Reshaping a nanobody against a bacterial DUF2007 domain

The target, a bacterial DUF2007 domain-containing protein: MAFSLFRVKYVPVYTAFDVNRAWIVQEKLLCNGIKASIEVESCTQADLCASKASYSVCVPGNKANKAKELLDK

The starting nanobody: EVQLVESGGGLVQAGGSLRLSCAASGFTLEGAATYWYRQAPGKEREWVAAIEPGLPGRYADSVKGRFTISRDNSKNTVYLQMNSLKPEDTAVYYCNVNEIDDDGYVDDYWGQGTQVTVSS

The two are predicted to dock like this:
Amino acid sequence: MAFSLFRVKYVPVYTAFDVNRAWIVQEKLLCNGIKASIEVESCTQADLCASKASYSVCVPGNKANKAKELLDK
Amino acid sequence: EVQLVESGGGLVQAGGSLRLSCAASGFTLEGAATYWYRQAPGKEREWVAAIEPGLPGRYADSVKGRFTISRDNSKNTVYLQMNSLKPEDTAVYYCNVNEIDDDGYVDDYWGQGTQVTVSS
Repeated sequence: MAFSLFRVKYVPVYTAFDVNRAWIVQEKLLCNGIKASIEVESCTQADLCASKASYSVCVPGNKANKAKELLDK
Repeated sequence: EVQLVESGGGLVQAGGSLRLSCAASGFTLEGAATYWYRQAPGKEREWVAAIEPGLPGRYADSVKGRFTISRDNSKNTVYLQMNSLKPEDTAVYYCNVNEIDDDGYVDDYWGQGTQVTVSS
């Protein structure tokens, strides 16, 4: 039986236009015990944007400083 | 009522395979990120695999090449195919689901866990 214990605000700590860079960051955070998700923001006019999606790695707000410290190397 | 139910765990010999399922009810998995974590006795819970909406699966180094995460939207279920199992894979496996809204708030759901035991 599942429980939703919390609604927490996730904040972006890293944004890239290359999904592979976002994945490397996400994996680093996950492997260091910081929950991390990727939010994809696509251009609404794909014809004009040349497939420029942005990829934000988001973490719980209370872990943002720790996450940024891990990434600041 | 939101529910995540893990299943598919059990006892298997080393080199064997298991497929874990995480079935959701009360919400839709298609737009949500799903994670598998595992926890062995006396150890900290560790991330195993993730599948994000519209992106391929990602894996911890210890399981890469042996485990595959997938989603079946018609059954509202995420799977973890575990191949070439090792005794080190013995743990309780947990399904965790996140959905981020436009304001950045996340609904965070956990299943009860399913035991995987790999004998040598």

The site on the target has a helical part (Val19, Trp23, Gln26, Glu27, Leu30, Cys31), a strand part (Val8 to Tyr10, Ser37 to Val40, Tyr55) and the loop residues Arg7, Lys35 and Ala36. The binder meets it with its three CDR loops and some of its framework. Numbering is sequential along each chain, so it may differ from antibody conventions.

All structures and binding effects here come from computation, not from measurement. Substitutions are always in the binder, and each mutant is built on and compared with the baseline, the best design so far.

1. What should we expect from changing tyrosine 105 to lysine and aspartate 108 to alanine? Probably much weaker engagement. In the baseline's CDR3, Tyr105 lies against the target's Arg7 and Lys9, and Asp108 forms a salt bridge with its Lys35. The mutant cannot be placed reliably on the target. Adding a positive charge and removing a negative one plausibly suits this basic surface poorly, though the two effects cannot be separated.

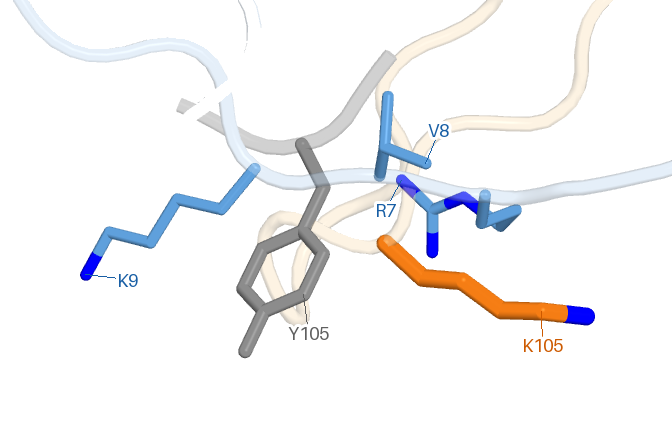
Tyrosine 105 to lysine, laid onto the earlier pose near target Arg7, Val8 and Lys9, with the old side chain gray, the new one orange and the target blue. Dashes in these pictures mark polar contacts in a single prediction; the text counts only contacts that most of the models share.

2. Would asparagine 98 to serine, with aspartate 107 to arginine, strengthen the grip? No, predicted binding stays roughly where it was. In CDR3, Ser98 keeps the hydrogen bond to target Lys35. Arg107 still touches target Arg7 but loses the salt bridge, while the backbone of binder Asp103 gains a hydrogen bond to target Lys9. That bridge may be dispensable, or its loss may be offset.

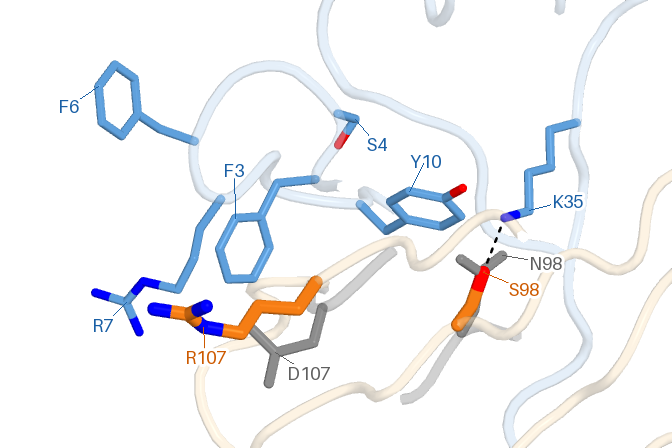
Asparagine 98 to serine and aspartate 107 to arginine, with target Arg7, Tyr10 and Lys35.

3. Where does aspartate 108 to glutamate stand relative to the baseline? Level with it in predicted binding. Glutamate is one carbon longer and forms the same salt bridge with target Lys35, whose flexible side chain can presumably meet either acid.

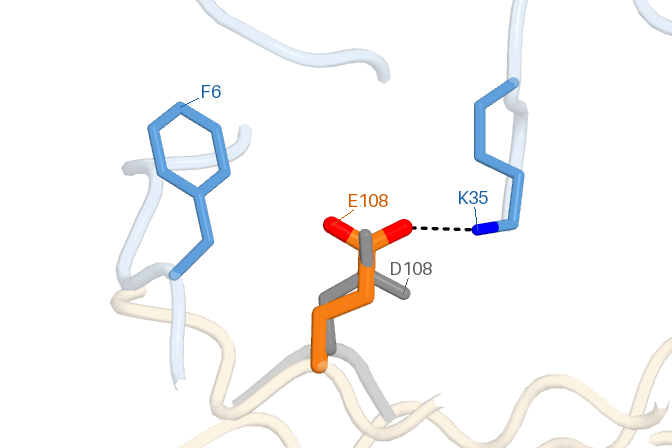
Aspartate 108 to glutamate, with target Phe6 and Lys35.

4. How does predicted affinity respond to changing glutamate 99 to arginine? It holds steady. Neither side chain at this CDR3 position stays in contact with the target, which likely explains why even a charge reversal passes unnoticed.

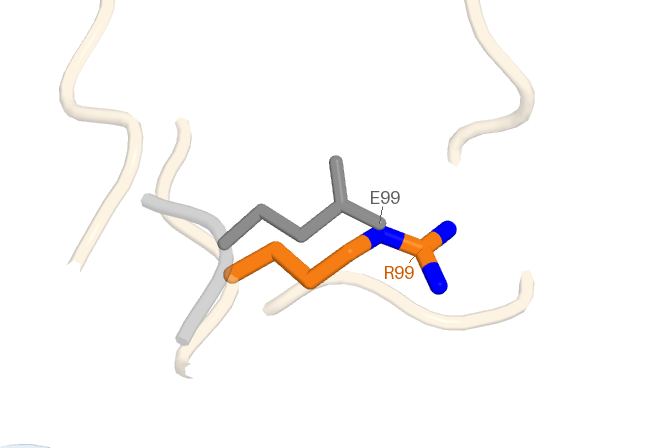
Glutamate 99 to arginine, with no target residue close enough to draw.

5. If we change tyrosine 59 to phenylalanine, do we lose affinity? No, affinity is predicted to be kept. This CDR2 ring only grazes target Glu27, with or without its hydroxyl, so that group seems to contribute little.

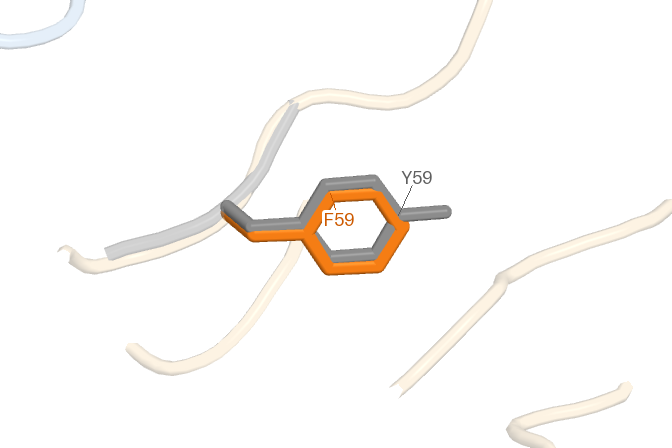
Tyrosine 59 to phenylalanine, with no target residue near enough to show.

6. What is the predicted effect on binding of tyrosine 35 to arginine plus asparagine 96 to lysine? Negative. The binder's Tyr35, in CDR1, rests against target Leu30 and Lys35 and hydrogen-bonds to the backbone of Ala36. Its Asn96, in CDR3, hydrogen-bonds to that same lysine. The mutant has no dependable modelled position, but crowding positive charges around a lysine is a likely problem.

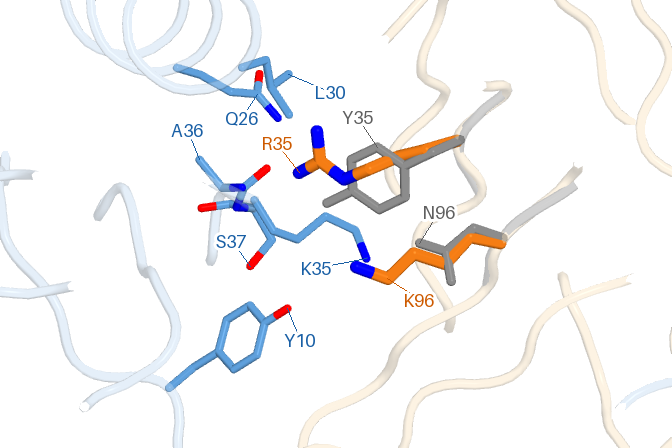
Tyrosine 35 to arginine and asparagine 96 to lysine, laid onto the earlier pose near target Leu30, Lys35 and Ala36.

7. What follows for target engagement if leucine 55 becomes tyrosine? Probably no change. Leu55, in CDR2, sits against the target's hydrophobic Val19, Trp23 and Ile38, and tyrosine keeps Val19 and Trp23 but not Ile38. The binder also loses Glu52's hydrogen bond to the target's Ile38 backbone and Lys64's salt bridge to target Glu27. The contacts do not explain why these losses cost so little.

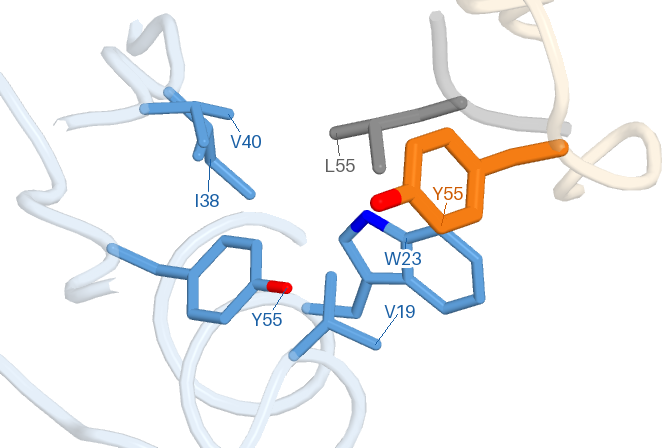
Leucine 55 to tyrosine, with target Val19, Trp23, Ile38, Val40 and Tyr55.

8. Would arginine 58 to asparagine tighten the binder's hold? Yes, it strengthens predicted binding. Arg58, in CDR2, lies against target Trp23 and forms a salt bridge with Glu27. Asparagine gives up the bridge, stays against Trp23, and hydrogen-bonds to both the Trp23 backbone and Gln26. Binder Leu55 meanwhile trades contact with target Trp23 for Val40. A short amide appears to fit this helix better than a long, charged side chain. Asn58 joins the baseline.

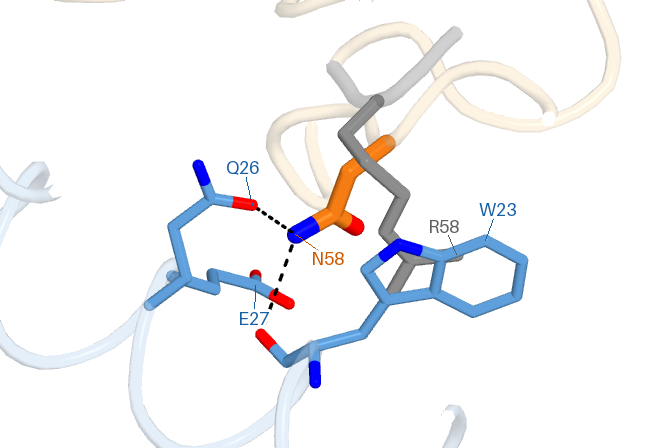
Arginine 58 to asparagine, with target Trp23, Gln26 and Glu27.

9. Where does a mutant with tyrosine 35 to tryptophan and asparagine 98 to histidine stand? Far behind the baseline in predicted binding. Tryptophan touches target Lys35, Ala36 and Ser37, but loses the Leu30 contact and the hydrogen bond to the Ala36 backbone. His98 keeps the hydrogen bond to target Lys35 but drops the one Asn98 now makes to Tyr10. The bulkier pair seems to disturb a close polar fit, and either substitution could be responsible.

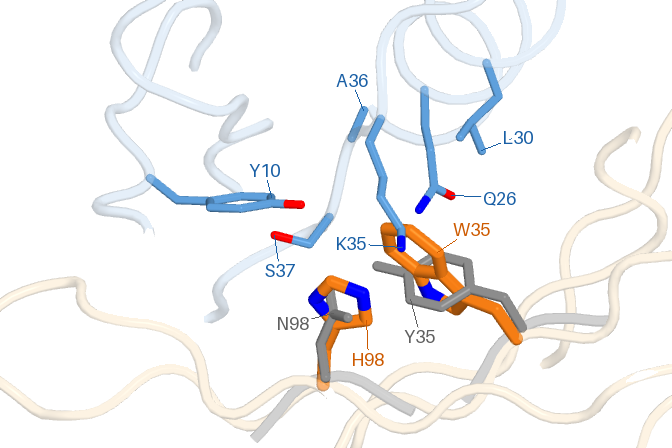
Tyrosine 35 to tryptophan and asparagine 98 to histidine, with target Tyr10, Leu30, Lys35, Ala36 and Ser37.

10. What change in predicted affinity comes from glycine 57 to alanine? It falls. Both residues merely brush target Trp23, but the binder's Glu52 loses its hydrogen bond to the target's Ile38 backbone. That bond also vanishes in mutant 7 without a clear penalty, so it is an incomplete explanation. Glycine may allow a CDR2 backbone shape that alanine strains.

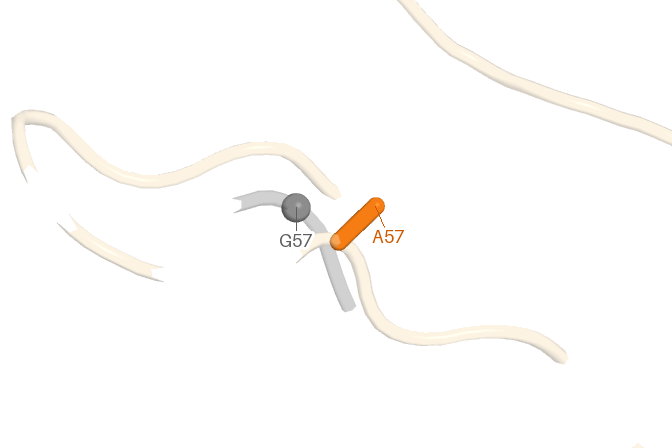
Glycine 57 to alanine, with no target residue within drawing range.

11. Do we lose affinity by changing leucine 55 to arginine? Yes, predicted affinity falls sharply. In the current baseline, Leu55 nestles among the target's Val19, Ile38, Val40 and Tyr55. With arginine, no trustworthy arrangement of the complex emerges. A charged group would probably have to shed water on this greasy patch and get little in return.

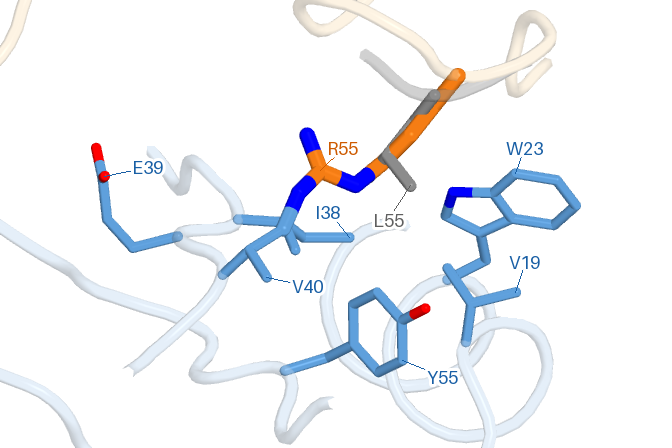
Leucine 55 to arginine, with target Val19, Trp23, Ile38, Val40 and Tyr55.

12. How would we sum up the predicted effect of asparagine 58 to lysine on binding? Strongly negative. Lysine cannot both donate and accept hydrogen bonds as asparagine does beside target Trp23 and Gln26, and the mutant's placement is uncertain. Charge alone is unlikely to be the cause, since the starting design accommodates arginine here. Lysine may lack both the amide's fit and arginine's flat surface for lying against tryptophan.

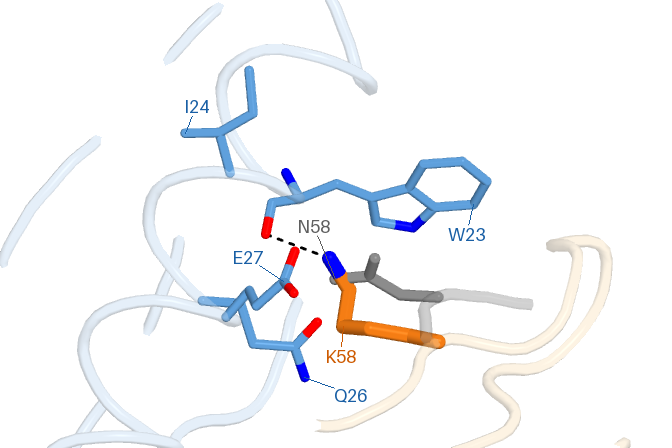
Asparagine 58 to lysine, with target Trp23, Ile24, Gln26 and Glu27.

13. What should we expect from leucine 55 to tyrosine, now that Asn58 is in place? Probably weaker engagement. The ring reaches target Val19, Trp23, Val40 and Tyr55, even hydrogen-bonding to the last, but again misses Ile38. The same substitution is neutral in mutant 7, so context matters. Perhaps leucine fits better alongside Asn58, leaving more to lose.

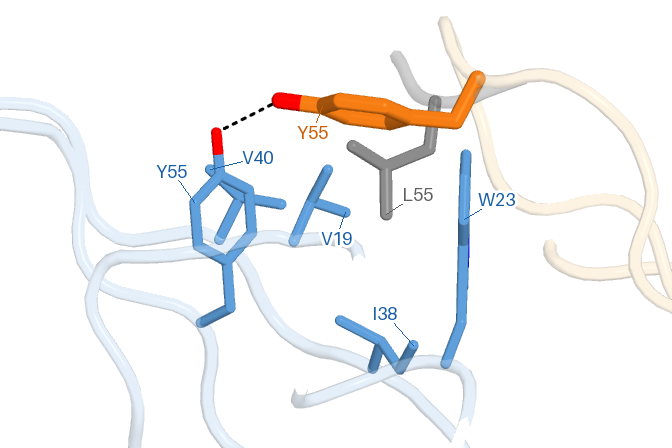
Leucine 55 to tyrosine, with target Val19, Trp23, Ile38, Val40 and Tyr55.

14. Would tyrosine 105 to tryptophan strengthen the grip? No, modelled binding is about the same. Both rings lie along target Arg7, Val8 and Lys9. Aromatic faces pair well with long basic side chains, and the larger ring finds no new partner.

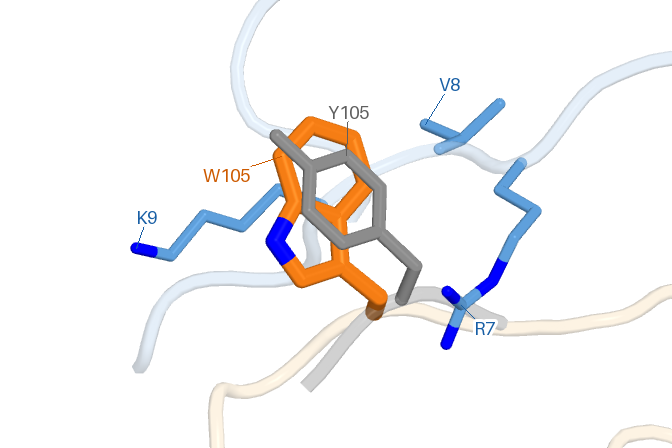
Tyrosine 105 to tryptophan, with target Arg7, Val8 and Lys9.

15. Where does leucine 55 to histidine place the design? Behind the baseline in predicted binding. Histidine touches target Val19, Trp23 and Tyr55 but loses Ile38 and Val40, and binder Glu52 comes away from target Ser37. A flat, polar ring seems a poorer match for this patch than a branched hydrocarbon.

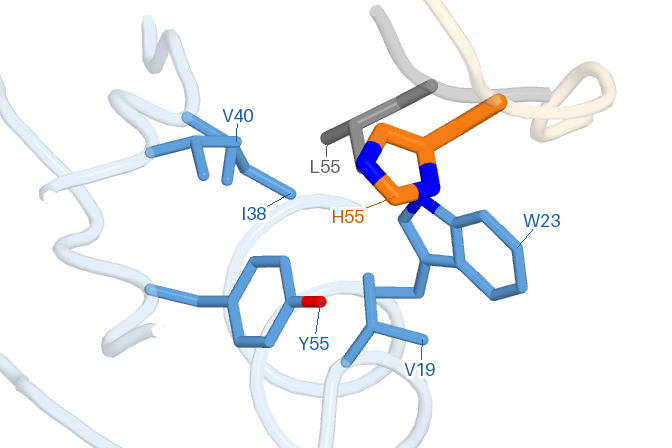
Leucine 55 to histidine, with target Val19, Trp23, Ile38, Val40 and Tyr55.

16. What does tyrosine 59 to phenylalanine do to predicted affinity with Asn58 next door? It leaves it steady. As in mutant 5, either ring makes only glancing contact with target Glu27, so the hydroxyl looks optional in both settings.

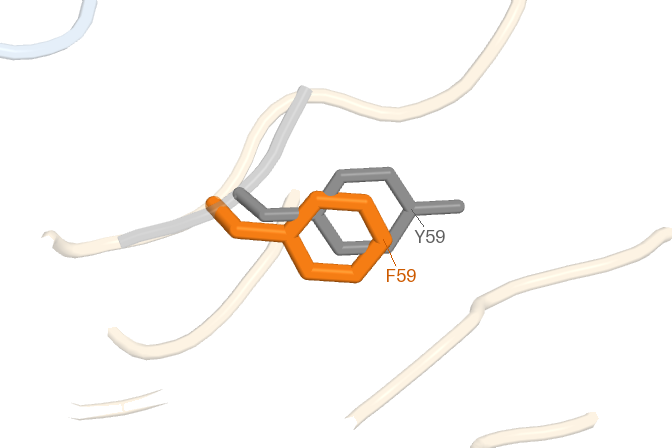
Tyrosine 59 to phenylalanine, with no target residue close enough to appear.

17. If we change isoleucine 100 to phenylalanine and glycine 104 to leucine, do we lose affinity? No, we are predicted to gain it. In the baseline's CDR3, Ile100 only skims target Glu39, and Gly104 lightly touches Val8, Lys9 and Tyr10. Phe100 settles against target Tyr10 and Ser37, while Leu104 rests on Tyr10 and forms a backbone-to-backbone hydrogen bond with it. Binder Val106 also gains contact with target Val8. Fuller nonpolar coverage of this strand probably helps, though neither substitution can be credited alone. Both enter the baseline.

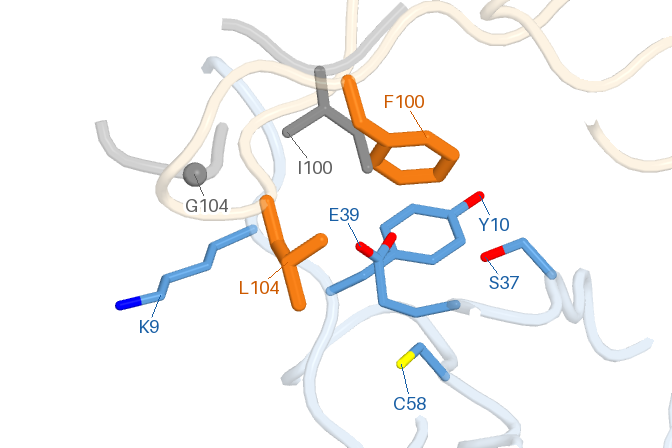
Isoleucine 100 to phenylalanine and glycine 104 to leucine, with target Lys9, Tyr10, Ser37 and Glu39.

18. How is alanine 33 to serine predicted to affect binding? Positively. Ala33, in CDR1, has no lasting contact with the target, and serine only just reaches target Ser37. A small hydroxyl may suit that polar neighbor, but so faint a contact does not really explain the gain. Ser33 is carried forward.

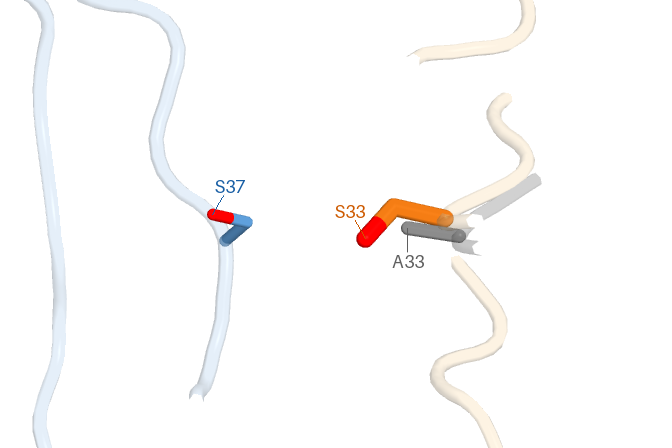
Alanine 33 to serine, with target Ser37.

19. What follows for target engagement if serine 33 becomes glutamate? Probably a much weaker hold. Glutamate presses against target Ser37 but brings its negative charge close to target Glu39. Repulsion, perhaps with crowding, likely outweighs the added contact, so the baseline keeps serine.

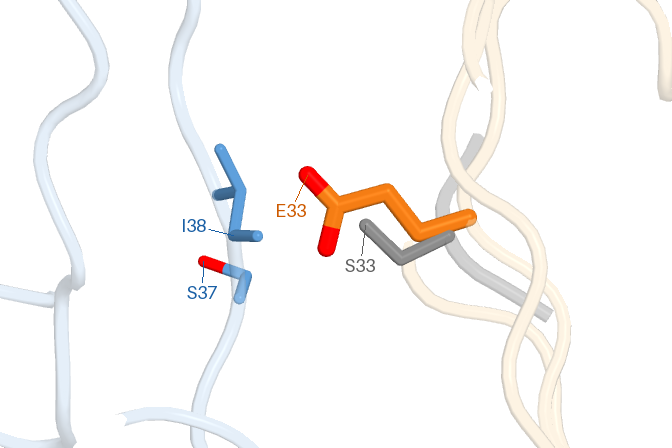
Serine 33 to glutamate, with target Ser37 and Ile38.

The best design overall is mutant 18, which carries Ser33, Asn58, Phe100 and Leu104. It is predicted to bind far better than the starting nanobody, and its interface is modelled with confidence.

Its sequence: EVQLVESGGGLVQAGGSLRLSCAASGFTLEGASTYWYRQAPGKEREWVAAIEPGLPGNYADSVKGRFTISRDNSKNTVYLQMNSLKPEDTAVYYCNVNEFDDDLYVDDYWGQGTQVTVSS

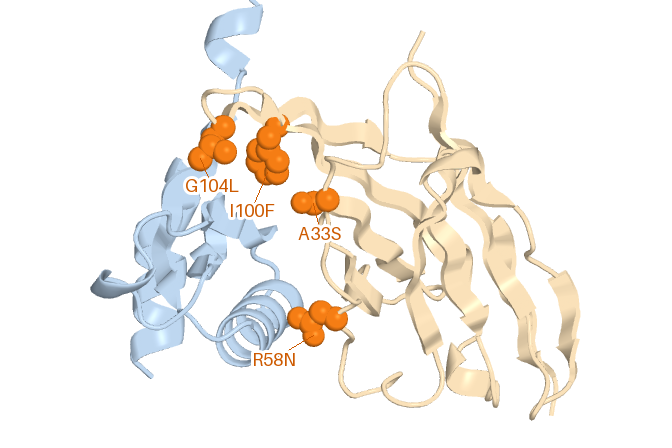
The whole final complex, with the target pale blue, the binder pale orange and the side chains that differ from the start as orange spheres.

So what does this target want from a binder? Around its helix, the predictions favor a branched hydrophobic leucine at binder position 55, against target Val19, Ile38 and Val40. They prefer glycine at 57 and a short amide at 58 to meet target Trp23 and Gln26. The binder's Trp47, Glu52, Pro56 and Lys64 also contact this region, though none is varied here.

Along the strand from target Val8 to Tyr10, the predictions favor backbone pairing through binder Leu104 and Val106, with Phe100 covering Tyr10 and Leu104 ending up against Glu39. Either tyrosine or tryptophan serves at binder position 105. Around target Lys35, the favored arrangement is the binder's Tyr35, small polar side chains at 96 and 98, and an acid at 108. Near target Ser37, a small, neutral serine does best at binder position 33, while positions 59 and 99 tolerate the substitutions tried.

The predictions argue against charge or polar rings at binder position 55, lysine at 58, alanine at 57 and glutamate at 33. They also disfavor the paired substitutions that add positive charge or bulk around the target's Lys35. On this surface, side chains matched in size and chemistry tend to fare better than those that simply touch more of the target.